Q: The target is a glutaredoxin domain-containing protein from Pentapetalae, and the binder is an 82-residue minibinder.

Target sequence: MDTITSMVAERPVVIFSRTSSCMSHSIKSLIRSYGANPTVYELDEVANGQAIERALVQHFQCQPSVPAVFIGQQFIGGADQVMSLQVQNQLVPRLIRANAIWVWNRT

Starting design: NYHLRQIEELIRRLKAVGEENQVVRNLLKLVKIFREAVKDFDRKAEEAGPSAKIIRKTREFKEDLDVFIELIKRAIEALENQ

Co-folded model of the target and the binder:
Amino acid sequence: MDTITSMVAERPVVIFSRTSSCMSHSIKSLIRSYGANPTVYELDEVANGQAIERALVQHFQCQPSVPAVFIGQQFIGGADQVMSLQVQNQLVPRLIRANAIWVWNRT
Amino acid sequence: NYHLRQIEELIRRLKAVGEENQVVRNLLKLVKIFREAVKDFDRKAEEAGPSAKIIRKTREFKEDLDVFIELIKRAIEALENQ
Repeated sequence: MDTITSMVAERPVVIFSRTSSCMSHSIKSLIRSYGANPTVYELDEVANGQAIERALVQHFQCQPSVPAVFIGQQFIGGADQVMSLQVQNQLVPRLIRANAIWVWNRT
Repeated sequence: NYHLRQIEELIRRLKAVGEENQVVRNLLKLVKIFREAVKDFDRKAEEAGPSAKIIRKTREFKEDLDVFIELIKRAIEALENQ
């Protein structure tokens, strides 16, 4: 529980992912395409990955457990929630508010 | 590749709705990113060769593909029926 809080602290964007997940890869690529530099934890490559996945499911109700996206230390959700923000043209504003990307406010 | 053909069909349907629509443009960006992710996964799986780990990863990947394609299909149907 506190592990996830510490992992997202002081990071504008954090993505919990698995290297085997196409959805995770797509979400990482989408966020990077806007110039963000997300912190990515590949849970199938870290020793405590299963414990983190269980905490994501239990504490954040994230099912499937990945991707799990935090922007500005706030849990956004999984792929469905990020895709919804993208479709509604709200993903970039969230990234700007979190200082994950910079946009000149002239045009 | 069956999934790549399905993804290309989604792109065609989105363009047919009309790229003047912001929702269409947002979906096209997402679908094109997903297409490249599929191509990258296929390349890496080919290079790694068969193993129990790769078989499990491939199954998880195909399950993700099915979910993604269905979500986009439903969004396209809503746009087409406006």

How does this design sit on the target?

A: The structures and the changes in binding described here are all computed, and none comes from a measurement. The binder uses its second and third helices. On helix 2, Asn26 hydrogen-bonds to target Gln86 and Val87, Leu27 touches Val87, and Lys29 hydrogen-bonds to target Ser33. Binder Leu30 lies against the target's own Leu30 and Met83, while Ile33, Phe34 and Ala37 follow the target helix that begins at Cys22.

On helix 3, Lys57 and Glu60 meet the target loop at Thr19 and Ser20, Phe61 and Asp64 meet target Ser21 to Met23, and Phe68 and Leu71 rest on target Met83.

Q: What happens with Phe41→Asn + Asp64→Met in the binder?

A: The variant is a far poorer predicted binder, and it cannot be placed reliably on the target. Phe41 has no steady target contact to lose, but Asp64 hydrogen-bonds to target Ser21 and the backbone of Cys22 and Met23. Methionine cannot replace those bonds, which is a plausible cause, although this variant does not separate the two swaps.

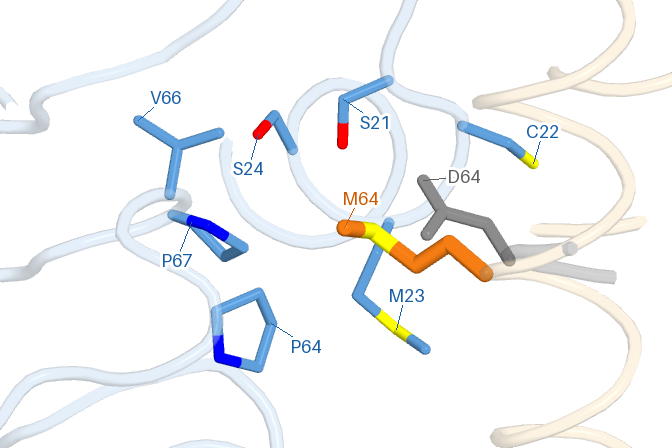
Asp64→Met laid onto the earlier pose, with the old side chain gray, the new one orange, and target residues including Ser21, Cys22 and Met23 blue. The close-ups each come from a single predicted structure, whose polar contacts are dashed; some don't hold up in repeat predictions, and the text doesn't count them.

Q: What about Leu30→Arg + Val38→Phe?

A: This pair also gives a much poorer predicted binder, with no dependable pose. Binder Leu30 sits against target Leu30 and Met83, a greasy patch that probably suits a charged arginine badly. Val38 makes no steady target contact, but a bulky ring there could disturb the binder itself, so either swap may contribute.

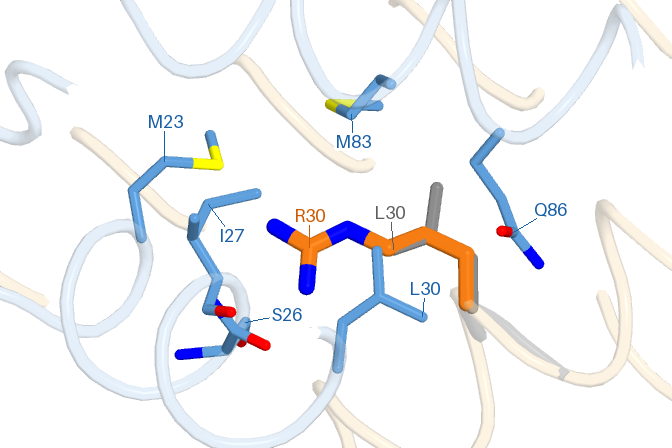
Leu30→Arg laid onto the earlier pose, near target Leu30, Met83 and Gln86.

Q: And Asp64→Ile alone?

A: That single swap makes a far poorer predicted binder, and its placement becomes uncertain. Aspartate is well suited to accepting hydrogen bonds from exposed backbone at the start of a helix, as at target Cys22 and Met23. Isoleucine's side chain has no acceptor, so it likely leaves those groups and Ser21 without a partner.

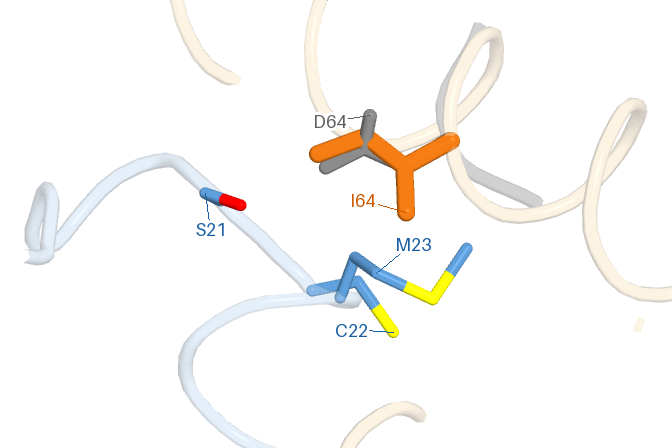
Asp64→Ile laid onto the earlier pose, beside target Ser21, Cys22 and Met23.

Q: How does Leu71→Met fare?

A: Predicted binding is about the same, so the starting design stays. Leucine touches target Met83, and the longer methionine reaches target Asp80 as well, with no clear benefit here.

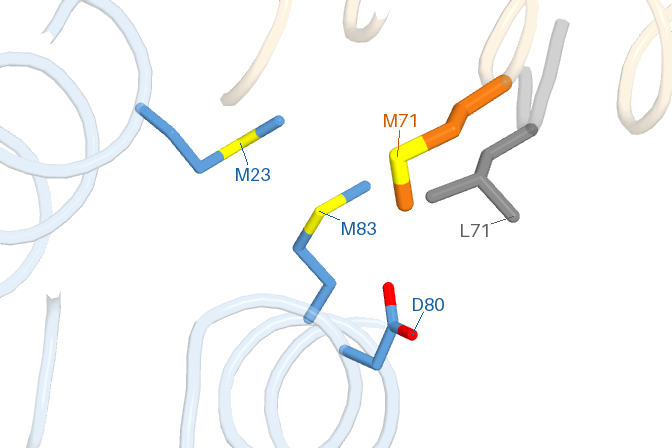
Leu71→Met with target Met23, Asp80 and Met83.

Q: What does Asn26→His do?

A: It gives a poorer predicted binder. Asn26 nestles against target Gln86 and Val87 and hydrogen-bonds to their backbone. The larger histidine ring may be unable to match that geometry, though the variant has no trustworthy pose in which to check.

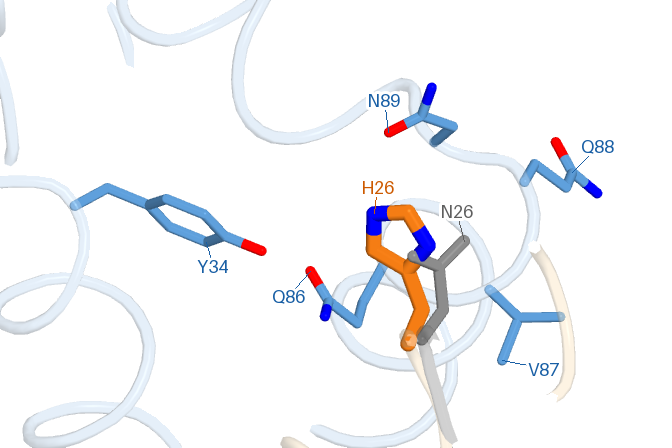
Asn26→His laid onto the earlier pose, near target Tyr34, Gln86 and Val87.

Q: And Phe41→His?

A: The variant is neither a better nor a poorer predicted binder. Neither ring makes steady contact with the target from this helix 2 position, which probably explains the tolerance.

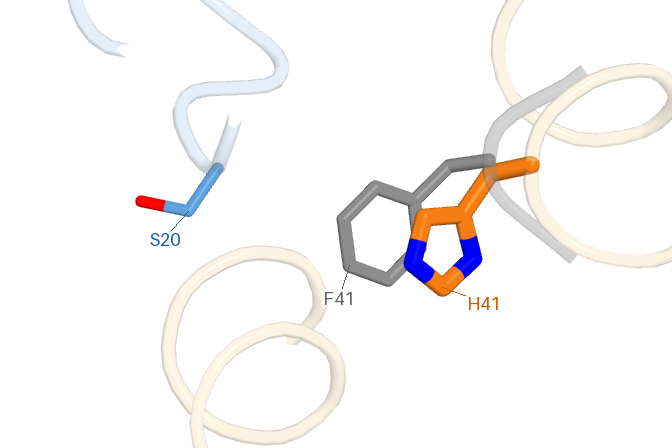
Phe41→His with target Ser20.

Q: What comes of Ala37→His + Glu60→Gln?

A: A far poorer predicted binder results, with no reliable placement. Ala37 lies against target His25, and Glu60 hydrogen-bonds to target Ser20. Glutamine can still form hydrogen bonds, whereas histidine needs much more room than alanine, so crowding is a reasonable guess that the pair cannot confirm.

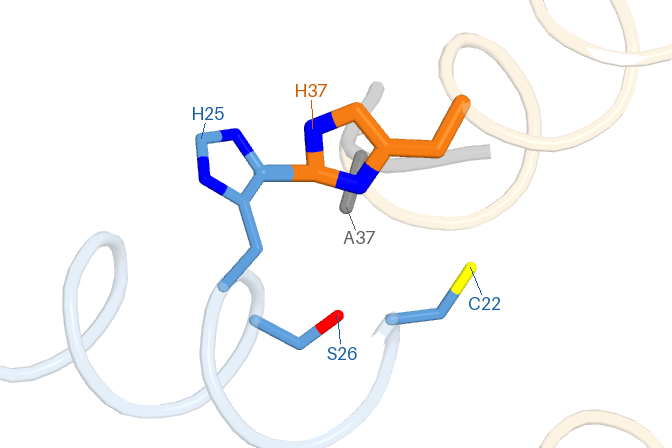
Ala37→His with target Cys22, His25 and Ser26.

Q: What about Glu60→Arg?

A: It is a comparable predicted binder. The hydrogen bond to target Ser20 disappears, and arginine finds no steady partner on the target. Neither that bond nor the negative charge seems essential.

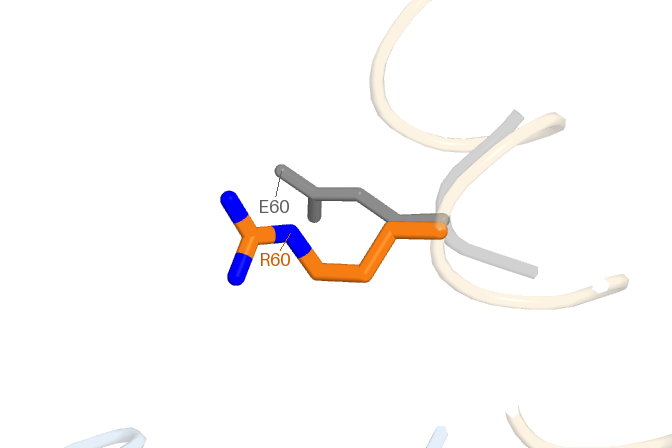
Glu60→Arg with the old binder laid onto the new pose and no target residue close enough to draw.

Q: And Ala37→Val?

A: This is a far better predicted binder, and it becomes the best design so far. Valine touches target His25 as alanine does, but its two extra methyl groups probably fill the space between the helices more snugly. Contacts shift elsewhere too: binder Leu27, Lys57 and Phe61 gain packing against target Met83, Thr19 and Ser21, respectively. Binder Phe34 leaves target Ser26, and Phe68 leaves target Met83, suggesting that the interface settles a little differently.

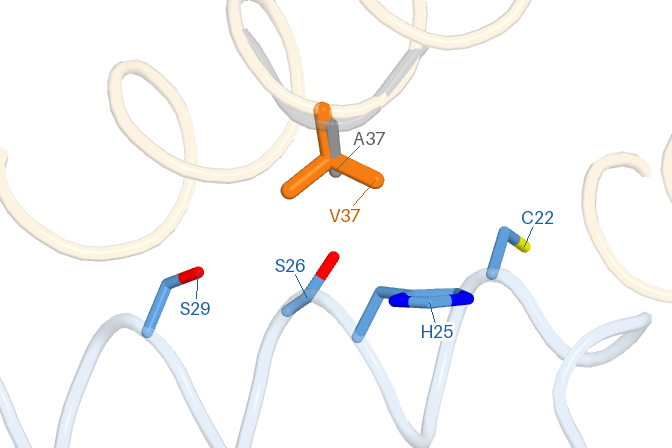
Ala37→Val with target Cys22, His25, Ser26 and Ser29.

Q: With Val37 in place, what does Leu71→Met do?

A: Now it makes a better predicted binder and is carried forward. In this setting leucine touches only target Asp80, while methionine also reaches target Met23, a nonpolar partner for its flexible chain. The same swap is neutral in the starting design, so its value appears to depend on how the binder sits.

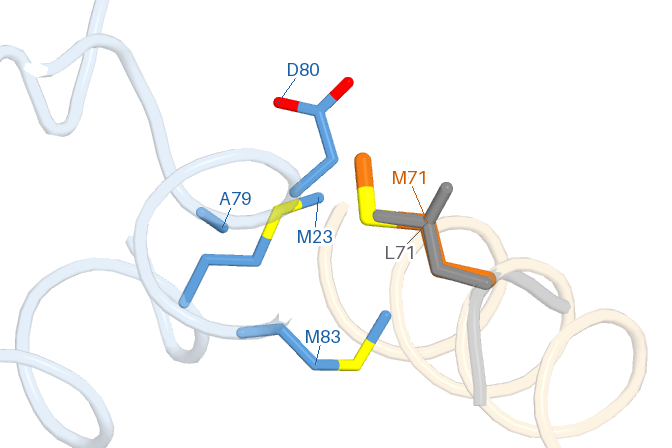
Leu71→Met with target Met23, Ala79, Asp80 and Met83.

Q: How does Leu30→Ile + Phe61→Arg compare?

A: It is a much poorer predicted binder than the best design so far. Binder Ile30 keeps target Met83 but trades target Leu30 for Gln86. Arg61 still touches target Cys22, yet loses Phe61's packing on Ser21 and its backbone hydrogen bond to Ser20. Binder Asn26, Leu27 and Lys57 also lose packing, while Phe41 and Phe68 gain some. The altered branching, the new charge or both may be unsettling the fit.

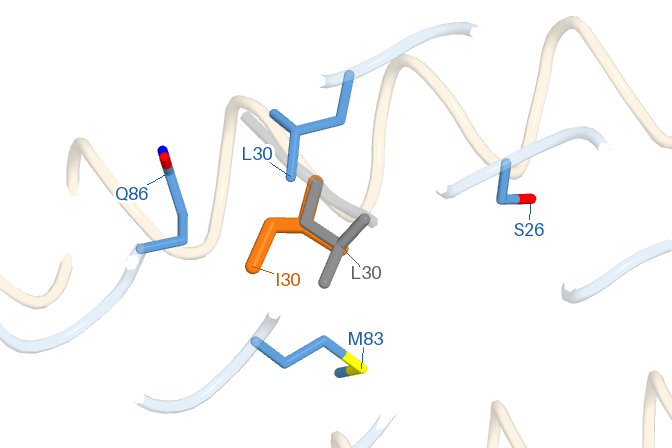
Leu30→Ile with target Ser26, Leu30, Met83 and Gln86.

Q: What about Val23→Lys + Leu65→Ala?

A: The result is a better predicted binder, and both swaps join Val37 and Met71 in the best design so far. Lys23 rests on target Val87 as valine does, and Ala65 only grazes target Cys22, which leucine contacts more fully. Meanwhile, binder Val37 gains contact with target Cys22, and binder Ala75 with target Met83. A smaller residue at position 65 may let the helices settle closer, but neither swap can be credited alone.

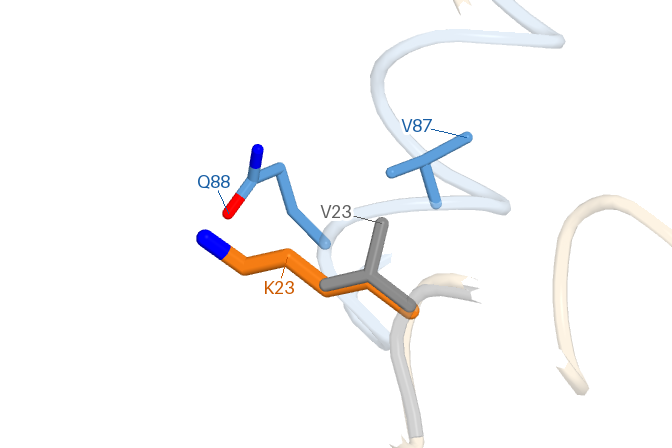
Val23→Lys with target Val87 and Gln88.

Q: And Gln22→Thr + Asp64→Trp?

A: That variant is a poorer predicted binder. Binder Gln22 just brushes target Asn89, and threonine has no steady contact. Trp64 spreads over target Ser21, Met23, Pro64 and Val66, but aspartate's hydrogen bonds are gone, as is the backbone bond from binder Phe61 to target Ser20. The added packing apparently fails to replace the polar contacts, though Thr22 could also play a part.

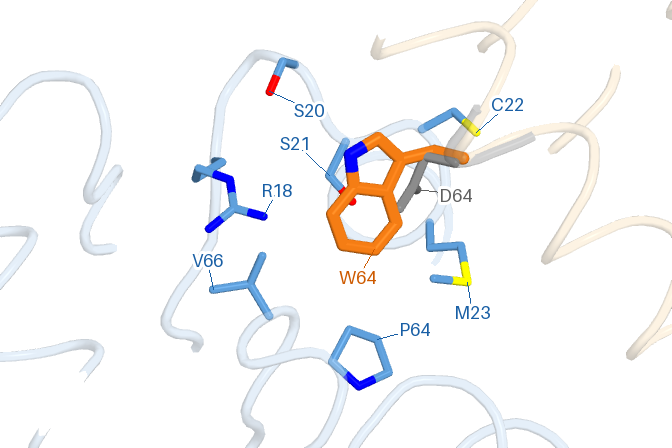
Asp64→Trp with target residues including Ser21, Met23, Pro64 and Val66.

Q: What does Asp64→Glu do?

A: It leaves predicted binding about level, so Asp64 stays. Glutamate preserves the hydrogen bonds to target Ser21 and the backbone of Cys22 and Met23, and adds a salt bridge to target Arg18. Binder Met71 gains target Ala79 and Met83, while Phe61 loses its backbone bond to target Ser20. Beside the other swaps at position 64, this suggests that the carboxylate is what matters.

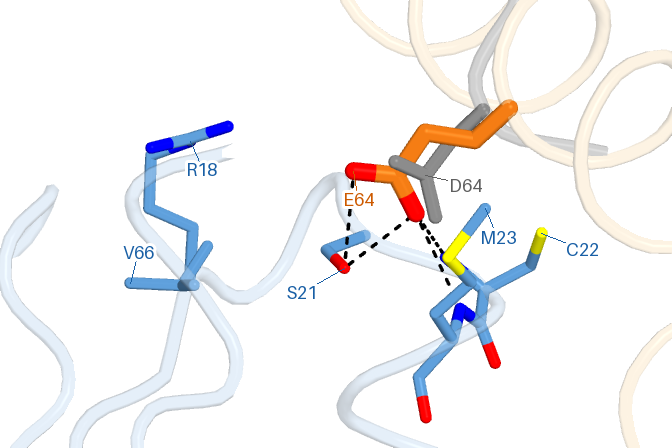
Asp64→Glu with target Arg18, Ser21, Cys22 and Met23.

Q: How about Phe68→Asn?

A: It makes a poorer predicted binder. In the best design so far, Phe68 spans target Met23 and Ser26, but the small, polar asparagine reaches only Met23. Binder Leu30 also parts from target Leu30, and Phe61 loses its backbone bond. Gains elsewhere, including a hydrogen bond from binder Lys23 to target Gln88, do not appear to compensate.

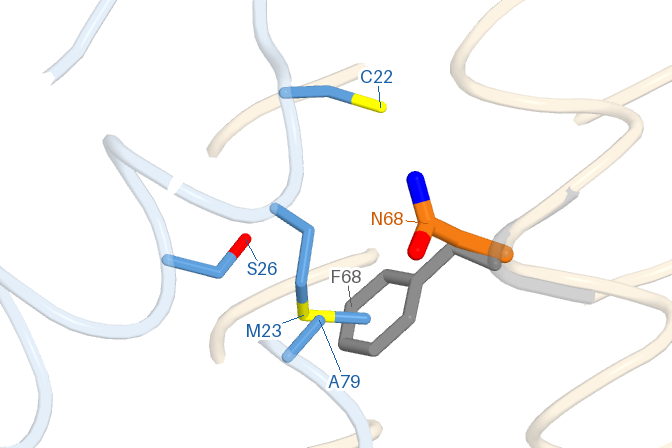
Phe68→Asn with target Cys22, Met23, Ser26 and Ala79.

Q: And Ala75→Ile?

A: As a predicted binder it is much the same, and the swap is not kept. Both side chains touch target Met83. Binder Phe68 and Met71 now touch it too, while Met71 loses target Asp80, so more packing around Met83 brings no evident net gain.

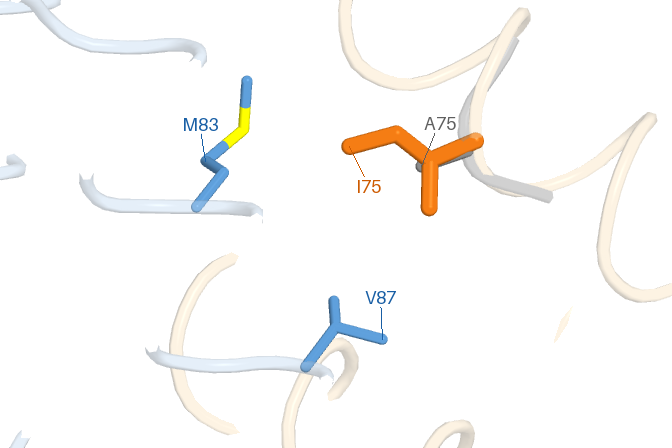
Ala75→Ile with target Met83 and Val87.

Q: What happens with Ile33→Leu?

A: Predicted binding hardly changes, and Ile33 stays. Leucine keeps the contacts with target Ser29 and Leu30 and drops the one with Ser26. Either nonpolar shape seems to cover this stretch adequately.

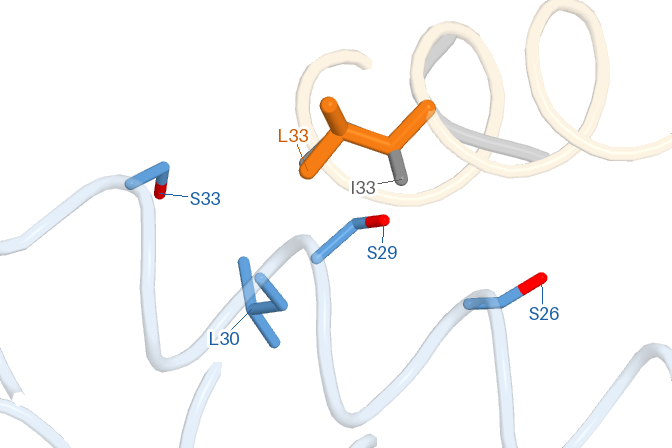
Ile33→Leu with target Ser26, Ser29, Leu30 and Ser33.

Q: What about Phe68→Pro?

A: This one is a far poorer predicted binder. Proline retains target Met23 but loses Ser26. Binder Asp64 also loses its hydrogen bond and packing with Met23, and Phe61 its backbone bond. Proline lacks the backbone hydrogen that a helix relies on, so it probably distorts helix 3 as well as removing the aromatic ring.

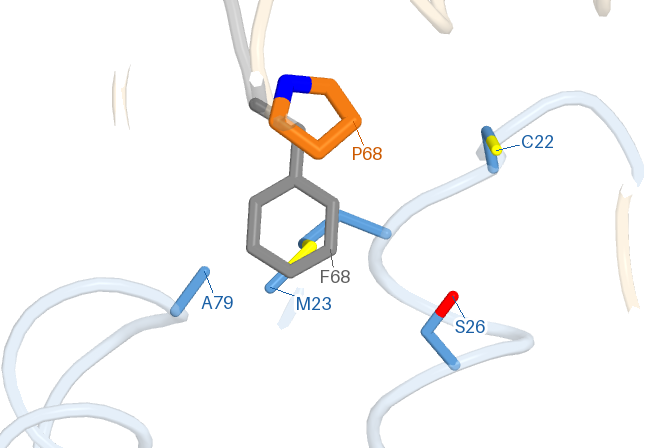
Phe68→Pro with target Cys22, Met23, Ser26 and Ala79.

Q: And Phe68→Ile?

A: Isoleucine gives a poorer predicted binder. It touches target Cys22 and Met23 but misses Ser26. Although binder Met71 gains packing, Val37 loses target Cys22, Asp64 loses its packing on target Ser21, and Phe61 loses its backbone bond. Asparagine, proline and isoleucine all fall short of Ser26, which suggests that the ring's reach and shape matter beyond its greasiness.

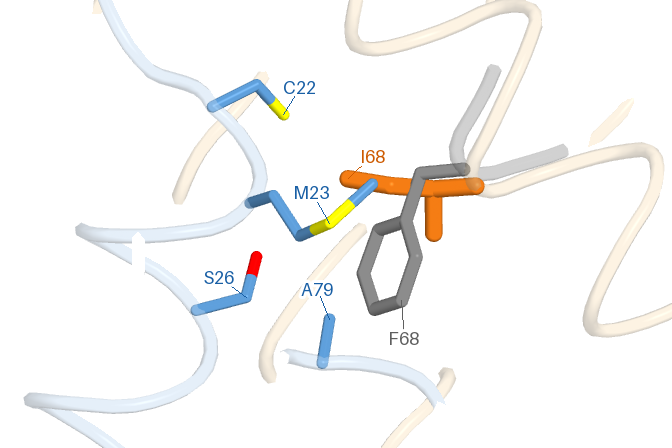
Phe68→Ile with target Cys22, Met23, Ser26 and Ala79.

Q: Which design is best overall?

A: It is the one carrying Val23→Lys + Ala37→Val + Leu65→Ala + Leu71→Met, a far better predicted binder than the start, with a confidently modelled interface.

Its sequence: NYHLRQIEELIRRLKAVGEENQKVRNLLKLVKIFREVVKDFDRKAEEAGPSAKIIRKTREFKEDADVFIEMIKRAIEALENQ

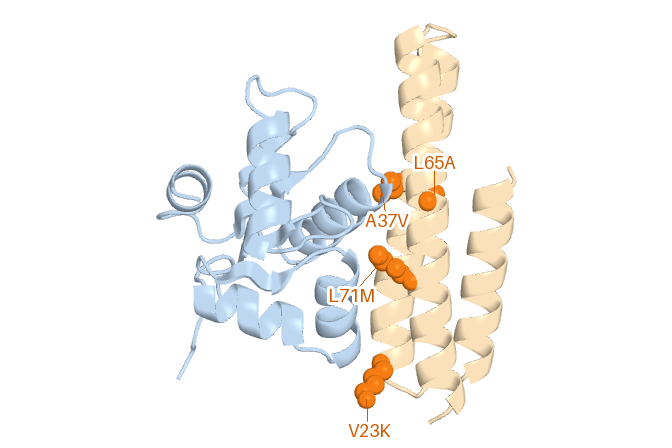
The whole final complex, with the target pale blue, the binder pale orange and the side chains that differ from the start as orange spheres.

Q: What does this target want from a binder?

A: The predictions favor a carboxylate at binder position 64, either aspartate or glutamate, to hydrogen-bond with target Ser21 and the backbone of Cys22 and Met23. They also prefer asparagine over histidine at position 26, against the backbone of target Gln86 and Val87.

Between those polar anchors, they favor closely fitted nonpolar side chains: Val37 against target Cys22 and His25, Phe68 across target Met23 and Ser26, and, once Val37 is present, Met71 against target Met23 and Asp80. Keeping binder Leu30 and Phe61 and combining Lys23 with Ala65 are favored too, though that evidence comes from paired swaps. Positions 33, 41, 60 and 75 tolerate the single swaps tried.

The changes to avoid, by these predictions, are a nonpolar residue at 64 and a smaller side chain at 68, especially proline. Less certainly, they also argue against arginine at 30 or 61 and a ring as large as histidine at 37.